The target was cysteine-rich DPF motif domain-containing protein 1, from Mollusca.

Target sequence: MADDKQHDRRVFSCTTCDFTVDYHYKGRKPPFANCILLHEECYVLKDPFSTSGGFVTVGGLCSMCNRDVCLSNGCSLFYTQRFCTNCSVKHIQEFPHELQQEIMHKLKS

Starting binder sequence: NNFFMIQPFEVEDSNEIGFAVTLIKNGKLKGLKAFYDKEEDKLSIVEYDSEELTEEDEKELEKELSKAIRRYKLQ

All structures and binding outcomes described here were predicted by computation, and none was measured in an assay.

The p.Phe9Met candidate looked, in prediction, like an improvement on the starting design. On the binder's first strand, Met9 lay against the target's Ile36 and Leu38, as phenylalanine had. A flexible side chain may have fitted this aliphatic patch better than a rigid ring. The candidate became the running best.

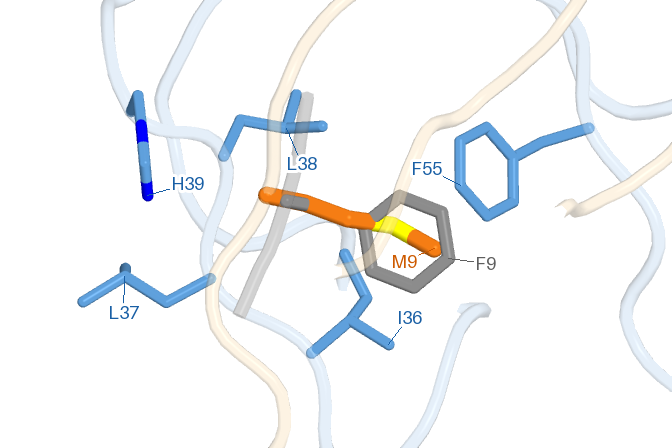
The p.Phe9Met swap near target Ile36 and Leu38, with the old side chain gray, the new one orange and target residues blue. Each close-up shows one of several predicted models, with close polar atoms joined by dashes; the discussion ignores those that don't recur across predictions.

Variant p.Pro8Ser/p.Met9Trp/p.Glu12Trp behaved in the model as a severely compromised binder and was dropped. The original residues had lined the target's Cys35 to His39 stretch, with binder Pro8 and Glu12 making backbone hydrogen bonds. The variant could not be placed reliably, so crowding by the tryptophans was only a possible explanation.

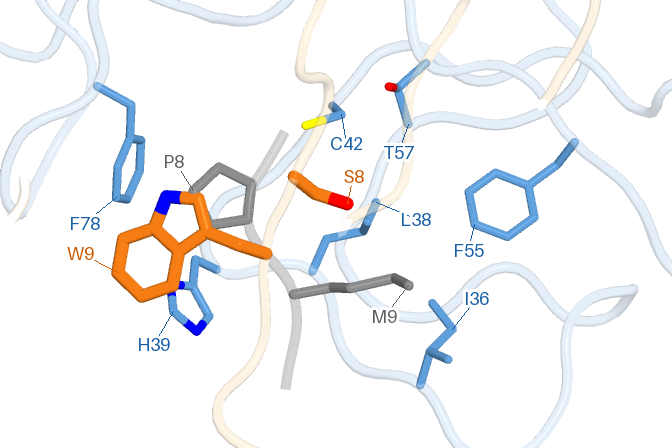
The p.Pro8Ser/p.Met9Trp swaps laid onto the earlier pose, near target Ile36, Leu38, His39 and Phe78.

Per the model, binding after p.Pro8Val/p.Lys33Met/p.Gln75Tyr moved downward relative to the running best. Binder Val8 kept the backbone bond to target His39 but lost proline's contact with target Phe78, and position 33 let go of target Phe55. Binder Tyr75 reached that same Phe78 but gave up a hydrogen bond to the target's Thr80 backbone. Any of these losses could have mattered.

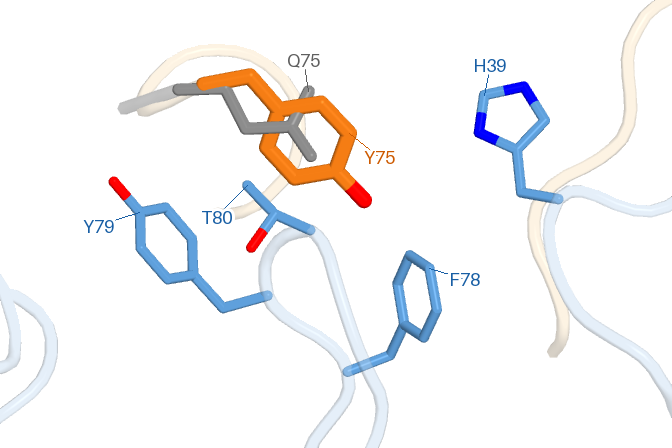
The p.Gln75Tyr swap near target Phe78, Tyr79 and Thr80.

Predicted affinity after p.Met5Ala/p.Glu10Ala/p.Glu12Arg stood far below that of the running best. Binder Met5 had nestled among the target's Phe19, Val58, Cys70, Leu71 and Ser72, of which alanine reached only Leu71. Emptying this largely hydrophobic pocket was a likely cost, although position 10 also lost its packing and position 12 its salt bridge to target Lys29.

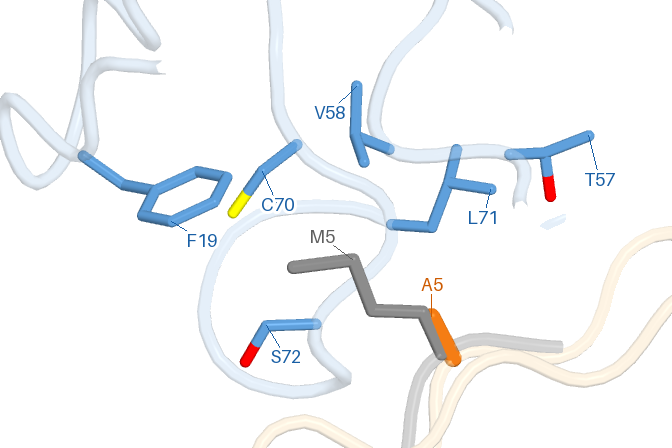
The p.Met5Ala swap among target Phe19, Val58, Cys70 and Leu71.

It seemed that p.Glu10Leu/p.Asp37His/p.Asp49Ser left predicted affinity higher. Binder Leu10 preserved the contacts with target Leu37 and His39, while binder His37 made no lasting contact. Serine at position 49 removed a negative charge close to the target's Asp47, plausibly relieving repulsion, though that swap was not tested alone. All three were carried forward.

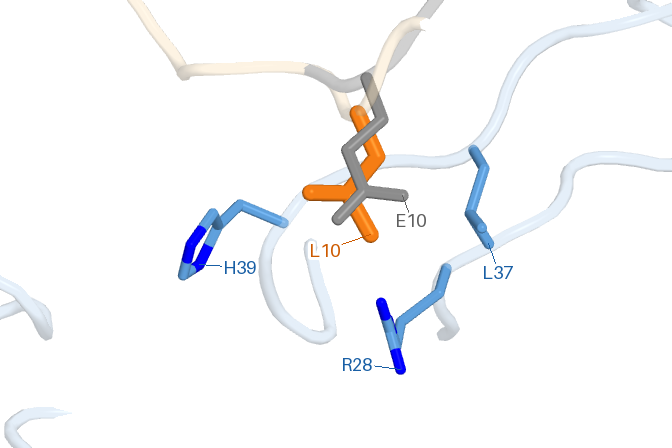
The p.Glu10Leu swap near target Arg28, Leu37 and His39.

After p.Lys33Thr, the modelled interaction was essentially undisturbed. On the binder's third strand, lysine had rested against target Ile36, whereas threonine met target Phe55, which binder Tyr48 ceased to touch. The exchanges apparently balanced out, and Lys33 stayed in the binder.

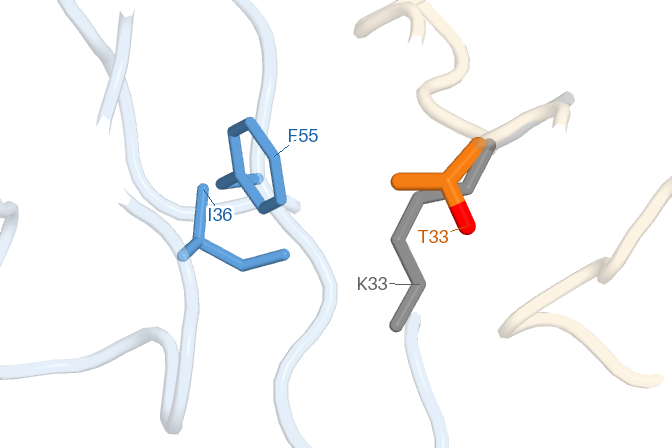
The p.Lys33Thr swap near target Ile36 and Phe55.

The p.Leu74Arg mutant looked like a wash in prediction and was not kept. On the binder's helix, leucine had leaned on the target's Glu98 and Leu99. Arginine formed a salt bridge with the former and lost the latter, suggesting an even trade of hydrophobic contact for charge pairing.

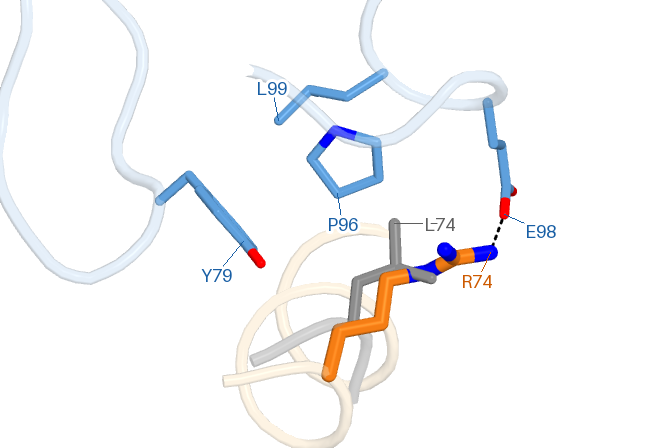
The p.Leu74Arg swap near target Glu98 and Leu99.

Variant p.Gln7His/p.Met9Lys/p.Gln75Trp behaved as a much poorer binder in the model. Binder His7 and Trp75 touched more of the target, but their predecessors' hydrogen bonds to target Arg82 and Thr80 disappeared. Binder Lys9 brought a charge to a hydrophobic patch and lost hold of target Ile36. Backbone bonds from binder Ile6 and Pro8 vanished too, suggesting that the first strand had loosened.

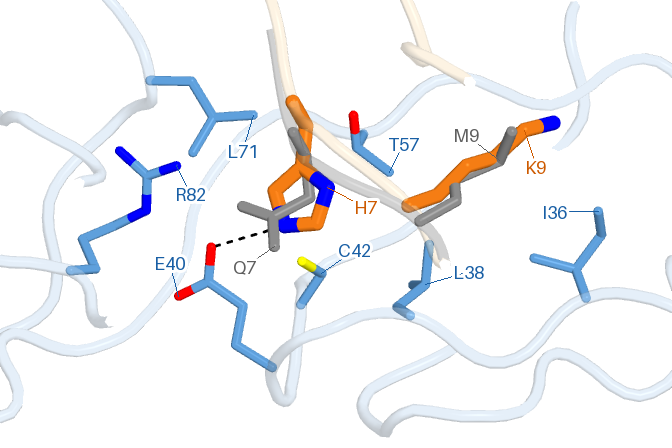
The p.Gln7His/p.Met9Lys swaps near target Ile36, Leu38, Glu40 and Arg82.

Per the model, binding after p.Met9Phe moved downward from the running best. Phenylalanine touched both Ile36 and Leu38 of the target, where methionine in this background touched only Ile36, so the contacts did not readily explain the decline. It did agree with the earlier preference for methionine, which was retained.

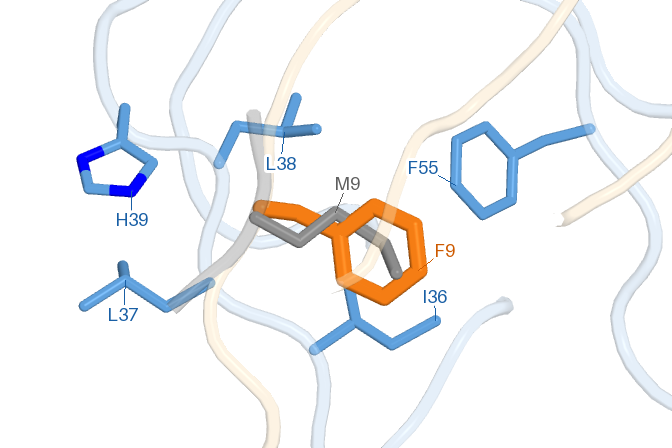
The p.Met9Phe swap near target Ile36, Leu38 and Phe55.

Computed affinity after p.Met5Glu/p.Ile24Leu/p.Arg70Met stood far below that of the running best. The binder shifted, its Glu5 pairing with target Arg82 and abandoning most of the methionine pocket, while its Ile6 and Gln7 lost their bonds to that arginine. Positions 24 and 70 had made only glancing contacts, so the charge at position 5 was the likeliest, though unproven, cause.

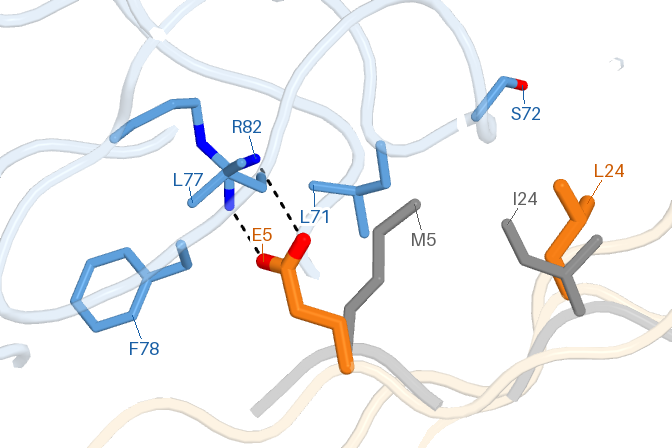
The p.Met5Glu/p.Ile24Leu swaps near target Leu71, Ser72, Phe78 and Arg82, with the old binder laid onto the new pose.

It appeared that p.Leu10Met/p.Ile24Tyr/p.Gln75Ala left predicted affinity about where it was. Binder Met10 kept the backbone bond to target Leu37, and binder Tyr24 settled against target Phe19, but alanine at the binder's end only brushed target Tyr79 and Thr80. Gains and losses may have cancelled, and the running best was unchanged.

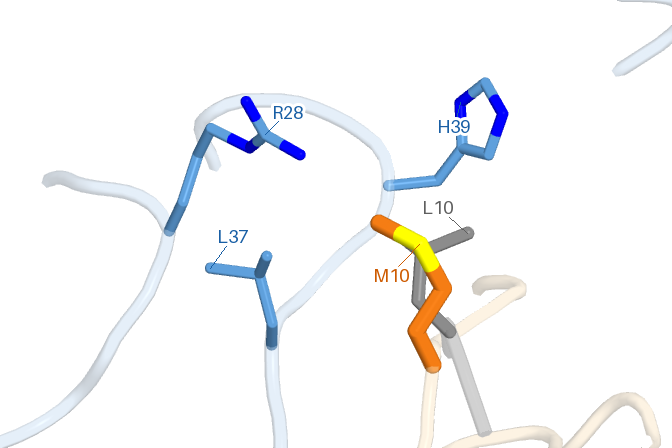
The p.Leu10Met swap near target Arg28, Leu37 and His39.

Due to p.Gln7Trp, the modelled interaction was badly undermined. Glutamine on the first strand had touched target Cys42 and hydrogen-bonded to target Arg82. Tryptophan spread onto the target's Leu38, Glu40, Gly60 and Leu71 as well, but lacked that bond. The site apparently valued a modest polar side chain above wider contact.

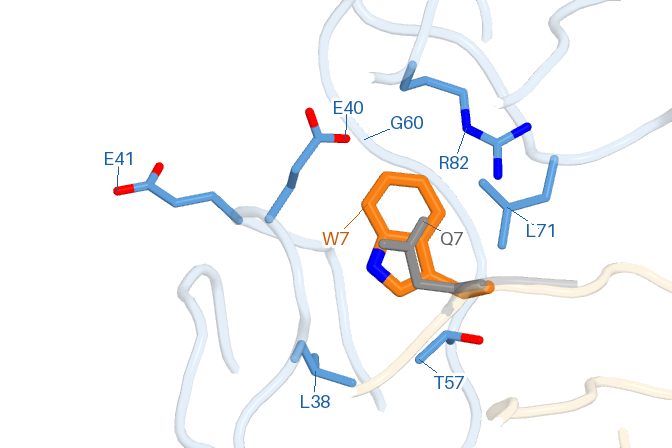
The p.Gln7Trp swap among target Leu38, Glu40, Leu71 and Arg82.

The p.Ile6Val/p.Tyr48Glu mutant looked like a step backward in prediction. Binder Val6 lost the backbone hydrogen bond to target Arg82, and glutamate in the binder's loop only grazed target Gly54 and Phe55, where the tyrosine ring had rested. Either loss could have been responsible, and a negative charge near target Asp47 may also have been unwelcome.

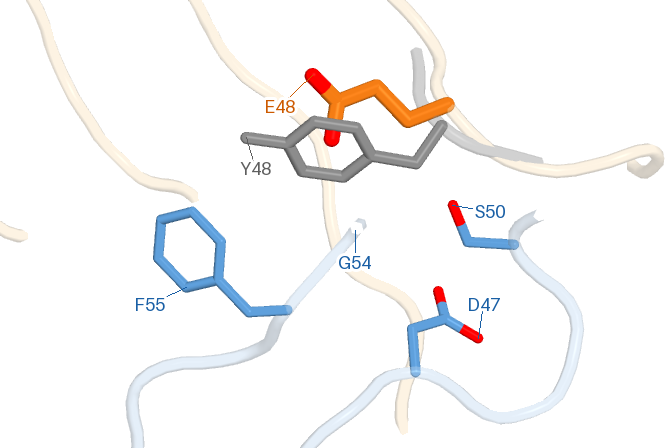
The p.Tyr48Glu swap near target Asp47, Gly54 and Phe55.

Variant p.Arg71Lys/p.Leu74Phe behaved in the model as a compromised binder. Both helix positions kept their partners among the target's Glu98, Leu99 and Glu102, salt bridge included, so their own contacts did not explain the result. Indirect effects were possible, since binder Met5 lost target Cys70 and binder Gln75 lost its bond to target Thr80.

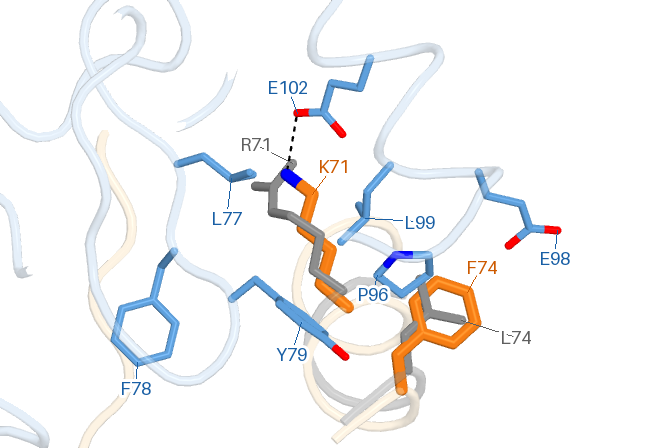
The p.Arg71Lys/p.Leu74Phe swaps near target Glu98, Leu99 and Glu102.

Per the model, binding after p.Arg71Tyr moved neither up nor down. Tyrosine lay against target Leu99 and Glu102 without arginine's salt bridge, while binder Arg70 gained one with target Glu98. Packing and the neighboring charge pair may have compensated. The swap was not adopted.

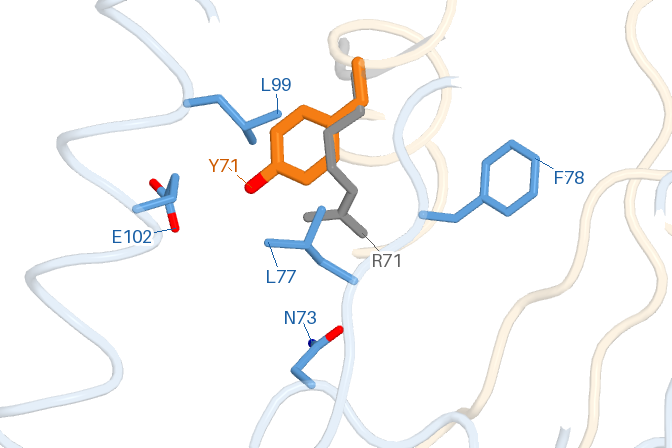
The p.Arg71Tyr swap near target Leu99 and Glu102.

Predicted affinity after p.Leu10Glu/p.Val11Ala/p.Ser44Arg stood above that of the running best, and all three swaps were kept. The binder's restored Glu10 held the backbone bond to target Leu37 and added a hydrogen bond to target His39. That bond offered a plausible explanation, although binder Ala11 and Arg44, neither in stable contact with the target, might have helped indirectly.

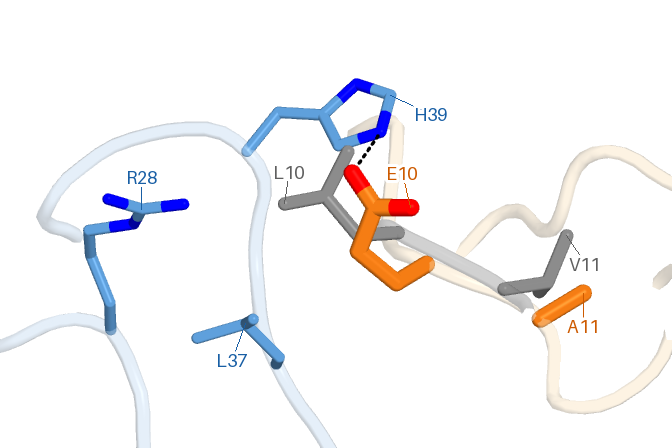
The p.Leu10Glu/p.Val11Ala swaps with target Arg28, Leu37 and His39.

It seemed that p.Lys30Leu/p.Gly31Leu left computed affinity much lower. On the third strand, binder Leu30 made no lasting contact, while binder Leu31 pressed against target Asp47 and Val56, where glycine had needed almost no room. Hydrogen bonds to target Arg82 and His39 were lost elsewhere, as though the added bulk had wedged the surfaces apart.

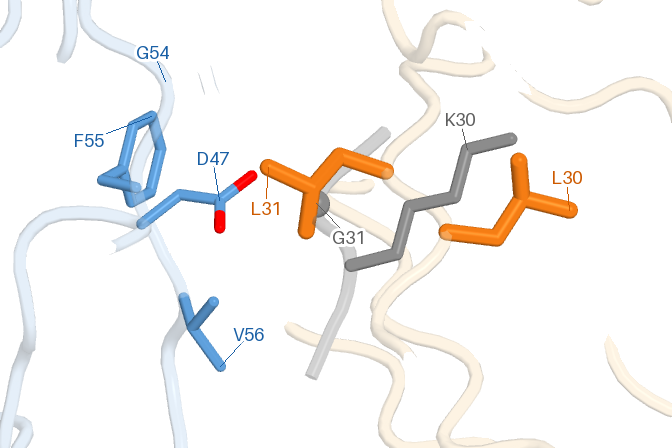
The p.Lys30Leu/p.Gly31Leu swaps near target Asp47, Phe55 and Val56.

Due to p.Lys67Pro/p.Tyr72Glu, the predicted interaction was reinforced, and this candidate became the running best. The new helix residues only skimmed the target, position 67 at its Glu102 and position 72 at its His39 and Phe78. Binder Arg71, however, gained a hydrogen bond to the target's Phe78 backbone and contact with target Tyr79. The pair may have acted by reseating the helix.

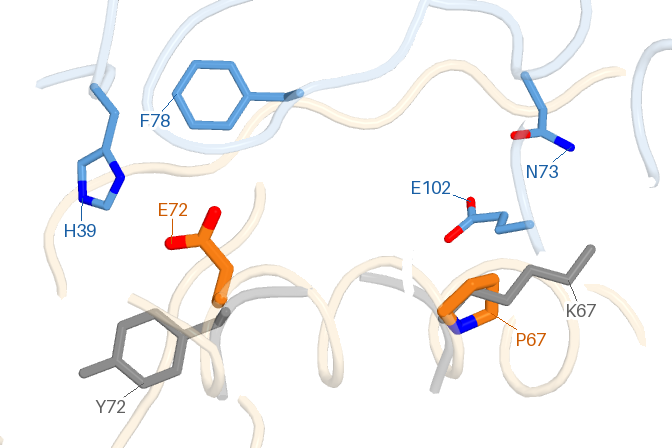
The p.Lys67Pro/p.Tyr72Glu swaps near target His39, Asn73, Phe78 and Glu102.

The p.Ser14Pro mutant looked like a wash in the model. Neither serine nor proline at this binder loop position engaged the target, which fitted the lack of effect, and serine stayed.

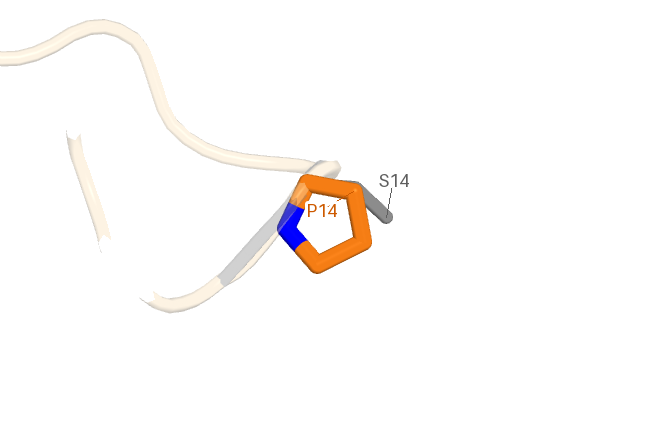
The p.Ser14Pro swap, with no target residue close enough to be drawn.

The best design overall carried p.Phe9Met/p.Val11Ala/p.Asp37His/p.Ser44Arg/p.Asp49Ser/p.Lys67Pro/p.Tyr72Glu, with position 10 back at its original glutamate. It was predicted to be a far better binder than the starting design, and its interface was modelled with confidence.

Final binder sequence: NNFFMIQPMEAEDSNEIGFAVTLIKNGKLKGLKAFYHKEEDKLRIVEYSSEELTEEDEKELEKELSPAIRREKLQ

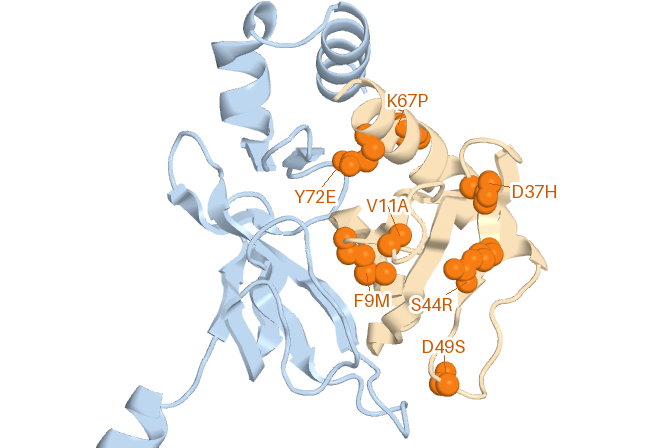
The whole final complex, with the target pale blue, the binder pale orange and side chains that differ from the start as orange spheres.

Taken together, the predictions favored a binder anchored by its first strand and the adjoining loop, with backbone bonds from positions 6, 8 and 10 to the target's Arg82, His39 and Leu37. They favored a long hydrophobic side chain at position 5 for the pocket around target Val58 and Leu71, glutamine at 7 to bond with target Arg82, and methionine over phenylalanine at 9. Proline at 8 and glutamate at 10 appeared to suit target His39, although the evidence for these, as for position 5, came only from combined swaps.

Around the target's Asp47, Phe55 and Val56, the better-predicted designs had glycine at binder position 31, an aromatic ring at 48 and a neutral residue at 49. On the binder's helix, Arg70, Arg71 and Leu74 met the target's Glu98, Leu99 and Glu102 with positive charge and hydrophobic packing, while binder Gln75 rested on target Tyr79 and Thr80. This region was more forgiving, accepting tyrosine at 71 or arginine at 74 without predicted gain or loss.

The predictions disfavored candidates that shrank or charged position 5, put a bulky ring at 7, put lysine or an aromatic residue at 9, filled the space at 31, or placed an acidic residue near the target's Asp47. Extra contact did not by itself improve predicted binding, particularly when it came at the expense of the first strand's hydrogen bonds.